# Editing a nanobody against Spiribacter SdhE

The starting design was a 120-residue nanobody (VHH) modelled against the FAD assembly factor SdhE from Spiribacter, where it sat mainly over the N-terminal helix and the loop after it. All structures and effects on binding described here came from computational prediction, not from experiment.

Target sequence: MSEQSRLRWRCRRGTTELDRLLTRFLEADSGGYGALDSDGRGCFERLLSCEDDQLIDWLLNGQPPAEDSLVDLVQRIRAASGLSA

Starting design: EVQLVESGGGLVQPGRSLTLSCAASGFTLDDYVMGWYRQAPGKQRELVAAIFEEYPLIIDSVRGRFTISRDNAKNSIYLQMNSLRPEDTALYYCARSDTDGYEESDYDYWGQGTQVTVSS

Here is the predicted structure of the unmutated complex.
Amino acid sequence: MSEQSRLRWRCRRGTTELDRLLTRFLEADSGGYGALDSDGRGCFERLLSCEDDQLIDWLLNGQPPAEDSLVDLVQRIRAASGLSA
Amino acid sequence: EVQLVESGGGLVQPGRSLTLSCAASGFTLDDYVMGWYRQAPGKQRELVAAIFEEYPLIIDSVRGRFTISRDNAKNSIYLQMNSLRPEDTALYYCARSDTDGYEESDYDYWGQGTQVTVSS
């Protein structure tokens, strides 16, 4: 399986809204994963390793993460699906 | 020849646990998405959990109760089912995909299934 396919698998979630947000960010033409530099991509990998309950709190329930780089990333992920910060 | 053999199903009371096993032969797990599907009577077959490498996916309705794992040495995957409920009653299938396993049609090999019945 290619590195692109591995990343796509890691974005998949059993929670439909979470799955949609992460997949849309990964595949966005602009403002998505492709727009991230290497630090931002590393940050995304850390985010993908978090528990789904944590991601739900950050991406769906409006709780900001403590780390500033994750705050920016969460806002970018939400924006790729047309959501406000 | 690719084969997937499920085991570990049975009749259990609500609140109990079961572990399903799927022994794979004819291939090694390394490069494949492996999944557990279930089909309740009169319903369409639905994904329960899948795994690729160390990365599991669990559907929301069983998250926190079910865990998927793999053991490369035994060439097997497992579904640990805790706090079982009557609505978990179904025929559980093991399946393999050589793609990213987004859809049921992405799975090319299926086991015969093992029955899980949750009833008082």

Residues are numbered sequentially along each chain, not by an antibody scheme. The binder's V33 in CDR1 and A50, F52 and L57 in CDR2 gathered around the target's W9, to which binder Y55 made a backbone hydrogen bond. Binder E53, D100 and R63 formed salt bridges with target R6, R8 and D53, respectively. Binder Y102 lay against target R8 and R12, and framework residue D60 hydrogen-bonded to target T15.

Each candidate was made from the working design, meaning the best design up to that point.

## D to E at position 100

The variant with D to E at position 100 showed essentially unchanged predicted binding. The longer CDR3 side chain kept the salt bridge to target R8, lay against M1, S5 and R8, and hydrogen-bonded to S5. Binder Y102 also gained a hydrogen bond to target R12. The added contacts brought no clear benefit, and the edit was not kept.

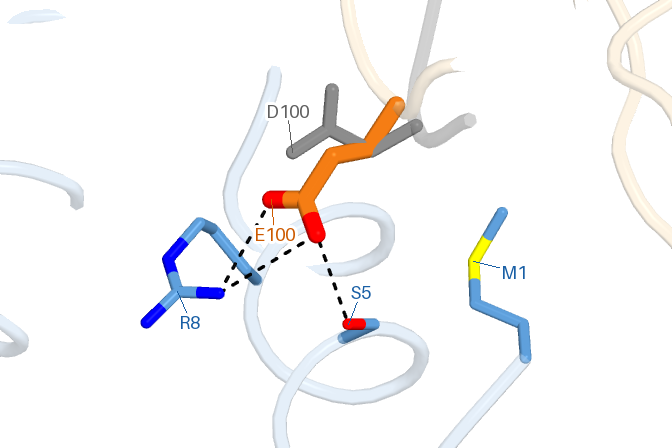
D to E at position 100 near target M1, S5 and R8, with the old side chain gray, the new one orange and target residues blue. Here and below, any dashes link polar atoms that lie close in one sampled model; some don't hold up in repeat predictions, and the text doesn't count them.

## D to W at position 31, F to Y at 52, T to I at 99

This candidate combined D to W at position 31, F to Y at 52 and T to I at 99, and the computed verdict was destabilizing for binding. F52 had rested against target M1, R6 and W9, while D31 and T99 only grazed M1. The candidate could not be placed reliably, so no single edit could be blamed, and all were dropped.

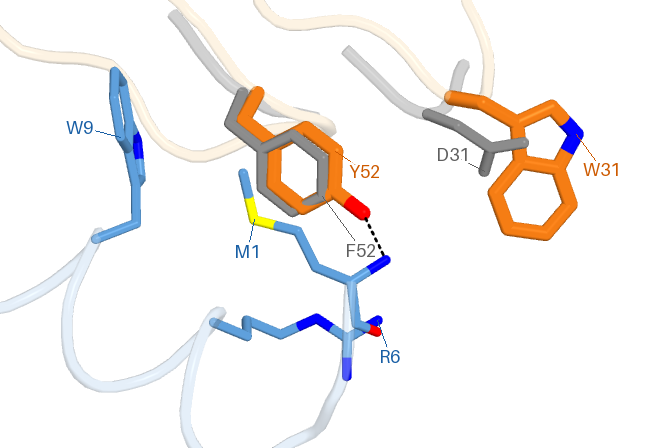
F to Y at position 52 and D to W at 31, with target M1, R6 and W9.

## A to W at position 50, L to T at 57

Judged against the working design, the predicted effect of A to W at position 50 with L to T at 57 was a large reduction in binding. Both original residues had touched target W9. No dependable pose emerged, but tryptophan may have crowded W9 while threonine offered less nonpolar surface. Neither was kept.

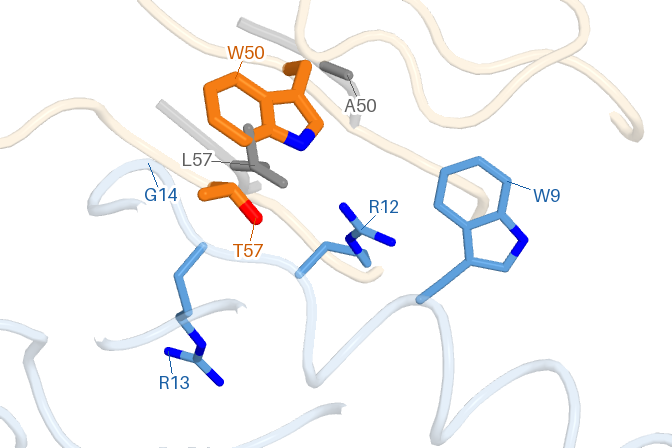
L to T at position 57 and A to W at 50, with target W9, R12, R13 and G14.

## I to Q at position 59

The variant with I to Q at position 59 showed about the same modelled binding. Either side chain only brushed target G14, which suggests that this CDR2 position contributed little. The working design retained I59.

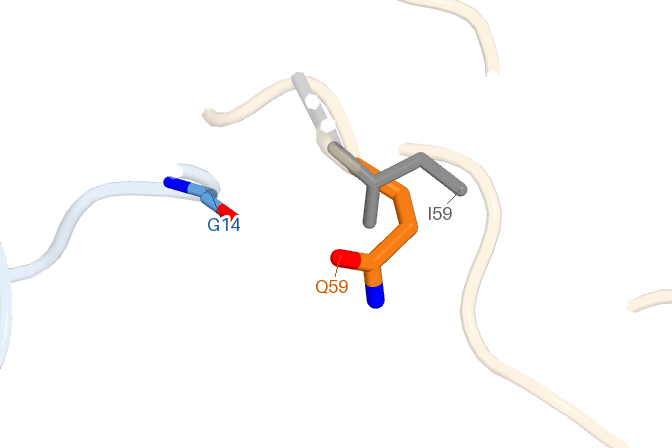
I to Q at position 59, with target G14.

## L to V at position 57

For L to V at position 57, the predicted verdict was destabilizing for binding. Leucine had reached target W9, R12 and R13. Valine is also hydrophobic but shorter, and perhaps could not span them, although its pose was too uncertain to tell. The edit was discarded.

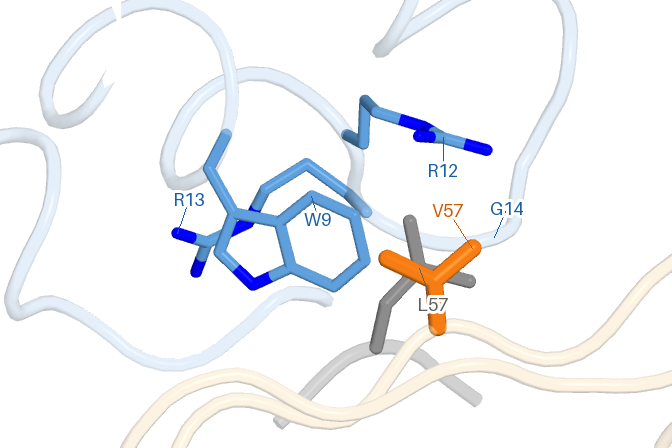
L to V at position 57, with target W9, R12, R13 and G14.

## F to N at position 52, Y to F at 102

The computed effect of F to N at position 52 with Y to F at 102 was a large reduction in binding. The edits put a small polar group where a ring had met target M1, R6 and W9, and removed a hydroxyl from the residue beside target R8 and R12. Lost nonpolar cover over W9 is a plausible cause, but there was no trustworthy pose and the edits were not separated. Both were dropped.

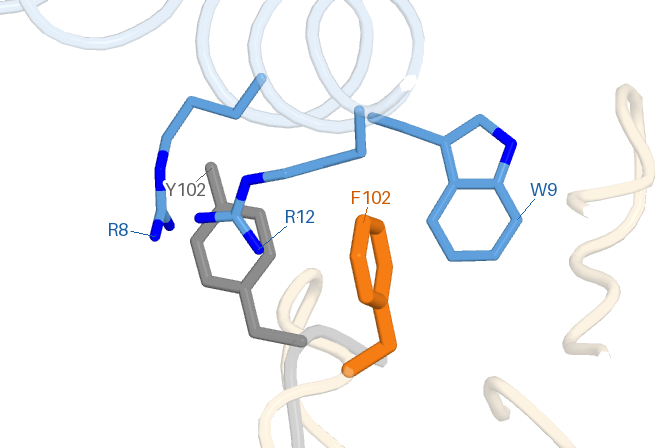
Y to F at position 102, with target R8, W9 and R12.

## I to S at position 51, I to A at 59, Y to W at 102

The variant with I to S at position 51, I to A at 59 and Y to W at 102 showed roughly unchanged predicted binding. Positions 51 and 59 stayed in marginal contact with target W9 and G14, respectively. W102 leaned on target W9 and R12, where tyrosine had met R8 and R12. Binder R63 picked up target D52 and binder D100 picked up target M1, but the working design stayed as it was.

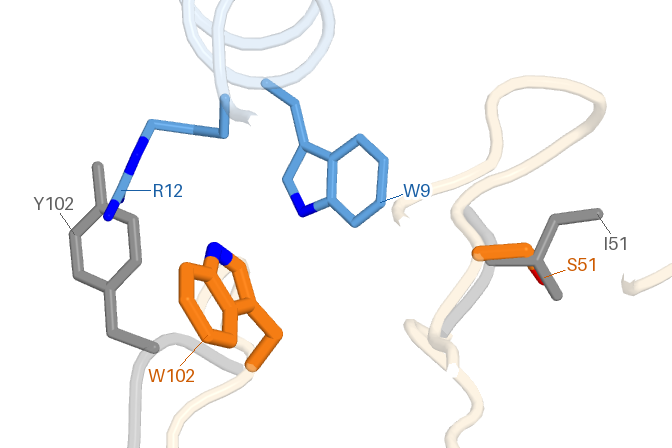
Y to W at position 102 and I to S at 51, with target W9 and R12 and the old binder laid onto the new pose.

## L to W at position 57, S to G at 97, Y to T at 102

This candidate combined L to W at position 57, S to G at 97 and Y to T at 102, and the computed verdict was stabilizing for binding. W57 kept leucine's contacts with target W9, R12 and R13, extended to G14 and hydrogen-bonded to the R13 backbone. An indole offers a broad face and an NH donor, which plausibly suited this loop.

T102 touched target W9 and R12 in place of R8 and R12, and hydrogen-bonded to R12. Position 97 had no steady contact before or after. Elsewhere, binder Y55 gained contact with target R6, and binder R63 with target D52. No edit could be credited alone, and all three entered the working design.

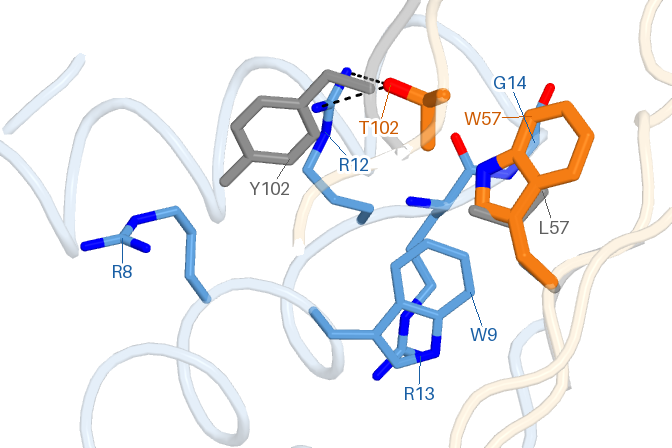
L to W at position 57 and Y to T at 102, with target R8, W9, R12, R13 and G14.

## A to V at position 50, Y to R at 55

Against the new working design, the predicted effect of A to V at position 50 with Y to R at 55 was a large reduction in binding. A50 had sat against target W9, and Y55 along target R6 and R10. With no reliable pose, the causes are inferred: arginine may have been repelled by those arginines, and valine, like tryptophan earlier, may have been too bulky at 50. Neither was kept.

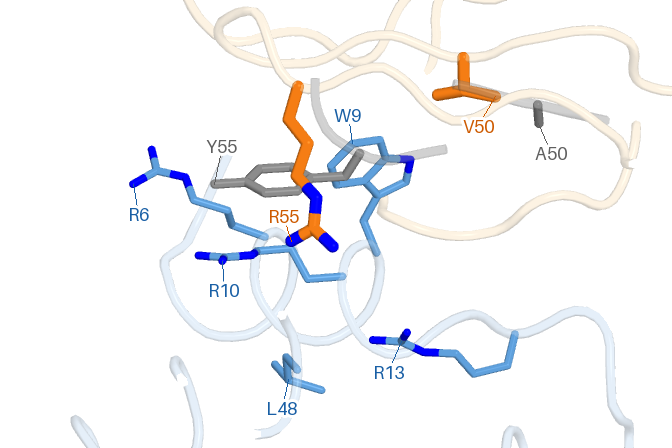
Y to R at position 55 and A to V at 50, with target R6, W9, R10, R13 and L48.

## I to W at position 51, T to Y at 99

The variant with I to W at position 51 and T to Y at 99 showed greatly reduced predicted binding. I51 had only skimmed target W9, and T99 target S5 and W9, so lost contacts hardly explain the result. The large rings may have disturbed the binder's own loops, but the pose was unresolved. The candidate was set aside.

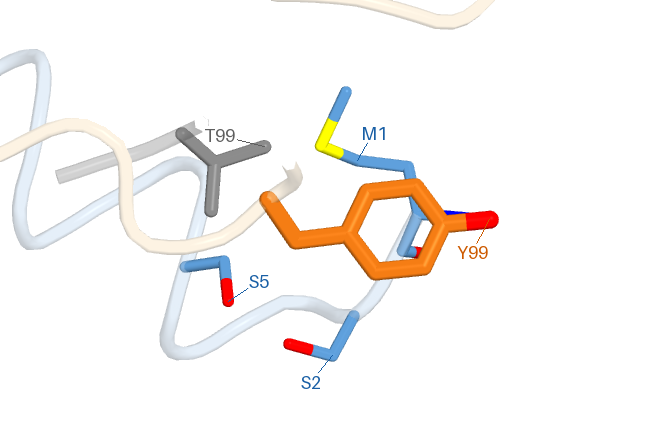
T to Y at position 99, with target M1, S2 and S5.

## I to V at position 51, W to D at 57

For I to V at position 51 with W to D at 57, the modelled verdict was strongly destabilizing for binding. No convincing complex formed. Aspartate probably could not replace the indole's spread over target W9 and R12 to G14, though the milder edit at peripheral position 51 may also have contributed. Both were dropped.

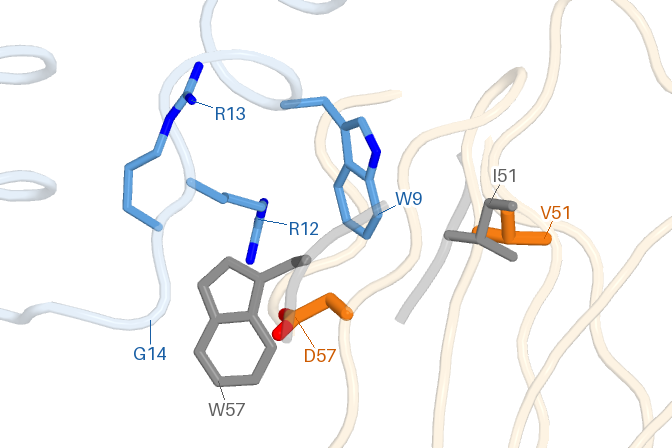
W to D at position 57 and I to V at 51, with target W9, R12, R13 and G14.

## Y to F at position 55, T to D at 99

The predicted effect of Y to F at position 55 with T to D at 99 was a large reduction in binding. Phenylalanine could in principle have kept Y55's ring contacts with target R6 and R10 and the backbone bond to W9, and T99 had made little contact. The old contacts therefore gave no clear explanation, and the new pose was uncertain. Neither edit was kept.

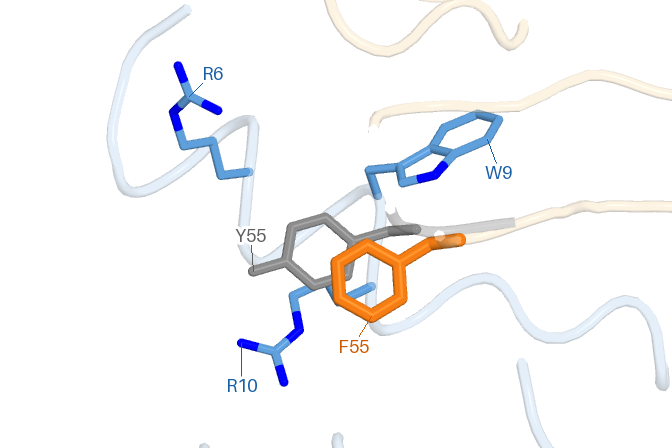
Y to F at position 55, with target R6, W9 and R10.

## D to Y at position 100

The variant with D to Y at position 100 showed much weaker computed binding. In this working design, D100 no longer bridged to target R8 and only grazed S5, W9 and R12. Tyrosine could not be placed with confidence, but its bulk or the loss of negative charge near the target's arginines may have hurt. It was discarded.

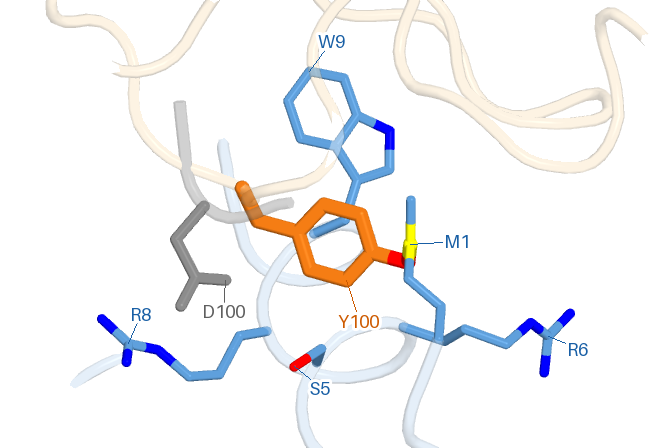
D to Y at position 100, with target M1, S5, R6, R8 and W9.

## D to E at position 100, alongside W57, G97 and T102

For D to E at position 100 in this background, the predicted verdict was stabilizing for binding. Glutamate, longer by one methylene, made the salt bridge to target R8 that aspartate now lacked. The same edit had been neutral in the starting design, probably because aspartate already reached R8 there. E100 joined the working design.

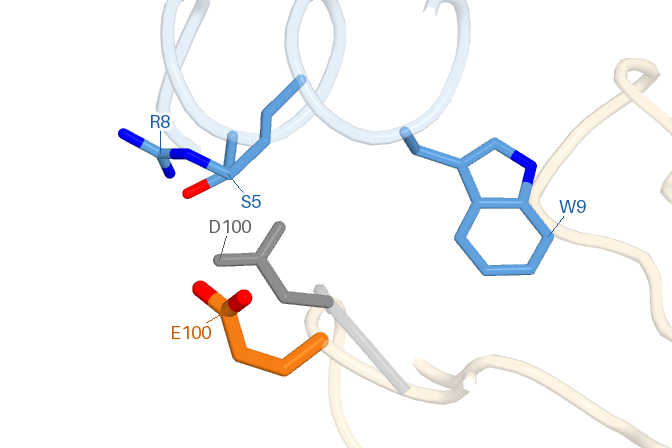
D to E at position 100, with target S5, R8 and W9.

## F to L at position 52, T to V at 102

The computed effect of F to L at position 52 with T to V at 102 was an improvement in binding. L52 stayed against target M1 and W9 but let go of R6. V102 gave up threonine's hydrogen bond to target R12 and rested against W9 and R12. A better nonpolar fit around W9 may have outweighed those losses, although neither edit was tested alone. Both were carried forward.

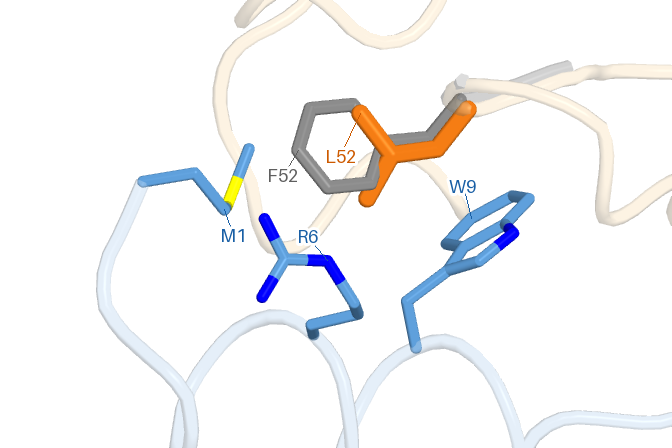
F to L at position 52, with target M1, R6 and W9.

## W to D at position 57, I to T at 58, V to D at 102

The variant with W to D at position 57, I to T at 58 and V to D at 102 showed sharply reduced predicted binding. Both aspartates formed salt bridges with target R12, and D57 still touched W9. However, position 57 lost target R13 and G14, position 102 lost W9, and position 58 lost its faint contact with G14.

Binder D60 also lost its hydrogen bonds to target G14 and T15, and binder Y55 left target R6. The new charge pairs apparently could not compensate, and the edits were not kept.

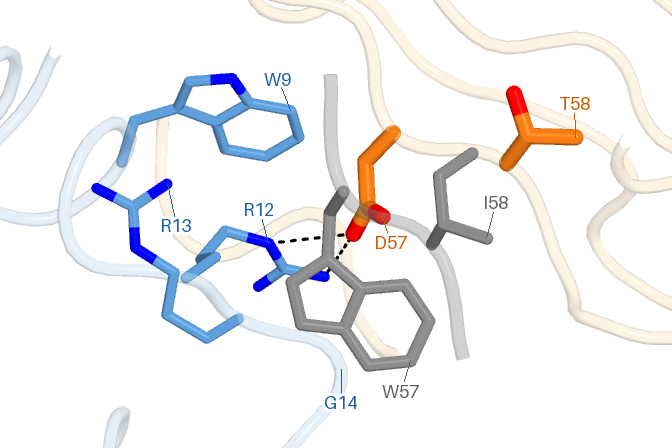
W to D at position 57 and I to T at 58, with target W9, R12, R13 and G14.

## The resulting design

The best design overall carried F to L at position 52, L to W at 57, S to G at 97, D to E at 100 and Y to V at 102. Its predicted binding was far better than the starting design's, and its interface was modelled with confidence.

Final design: EVQLVESGGGLVQPGRSLTLSCAASGFTLDDYVMGWYRQAPGKQRELVAAILEEYPWIIDSVRGRFTISRDNAKNSIYLQMNSLRPEDTALYYCARGDTEGVEESDYDYWGQGTQVTVSS

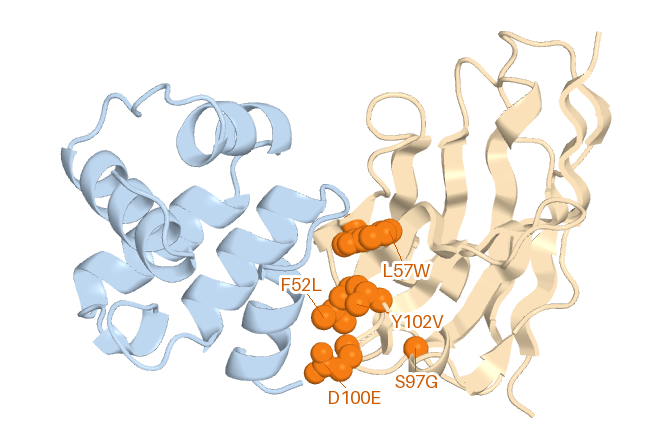
The whole final complex, with the target pale blue, the binder pale orange and side chains that differ from the start as orange spheres.

## What the predictions favored

The predictions favored a nonpolar enclosure for target W9, built from binder V33, A50, L52, W57 and V102. The best combination had a small residue at 50, aliphatic side chains at 52 and 102, and a broad ring at 57 that could also hydrogen-bond to the target's R13 backbone. Binder Y55 covered target R6 and R10, while binder D31 and T99 met target M1.

Around that core, the favored design paired binder E53 with target R6, E100 with R8 and R63 with D53, and binder D60 held target G14 and T15. Position 100 did best with an acid long enough to reach R8.

The predictions disfavored shortening position 57 and placing tyrosine at 100. On the weaker evidence of combined edits, they also disfavored added bulk at 50, 51 or 99, more polar residues at 52, and replacing Y55. Although this face of SdhE is rich in arginine, they favored keeping acids at the rim and away from 57 and 102, where nonpolar side chains covered target W9.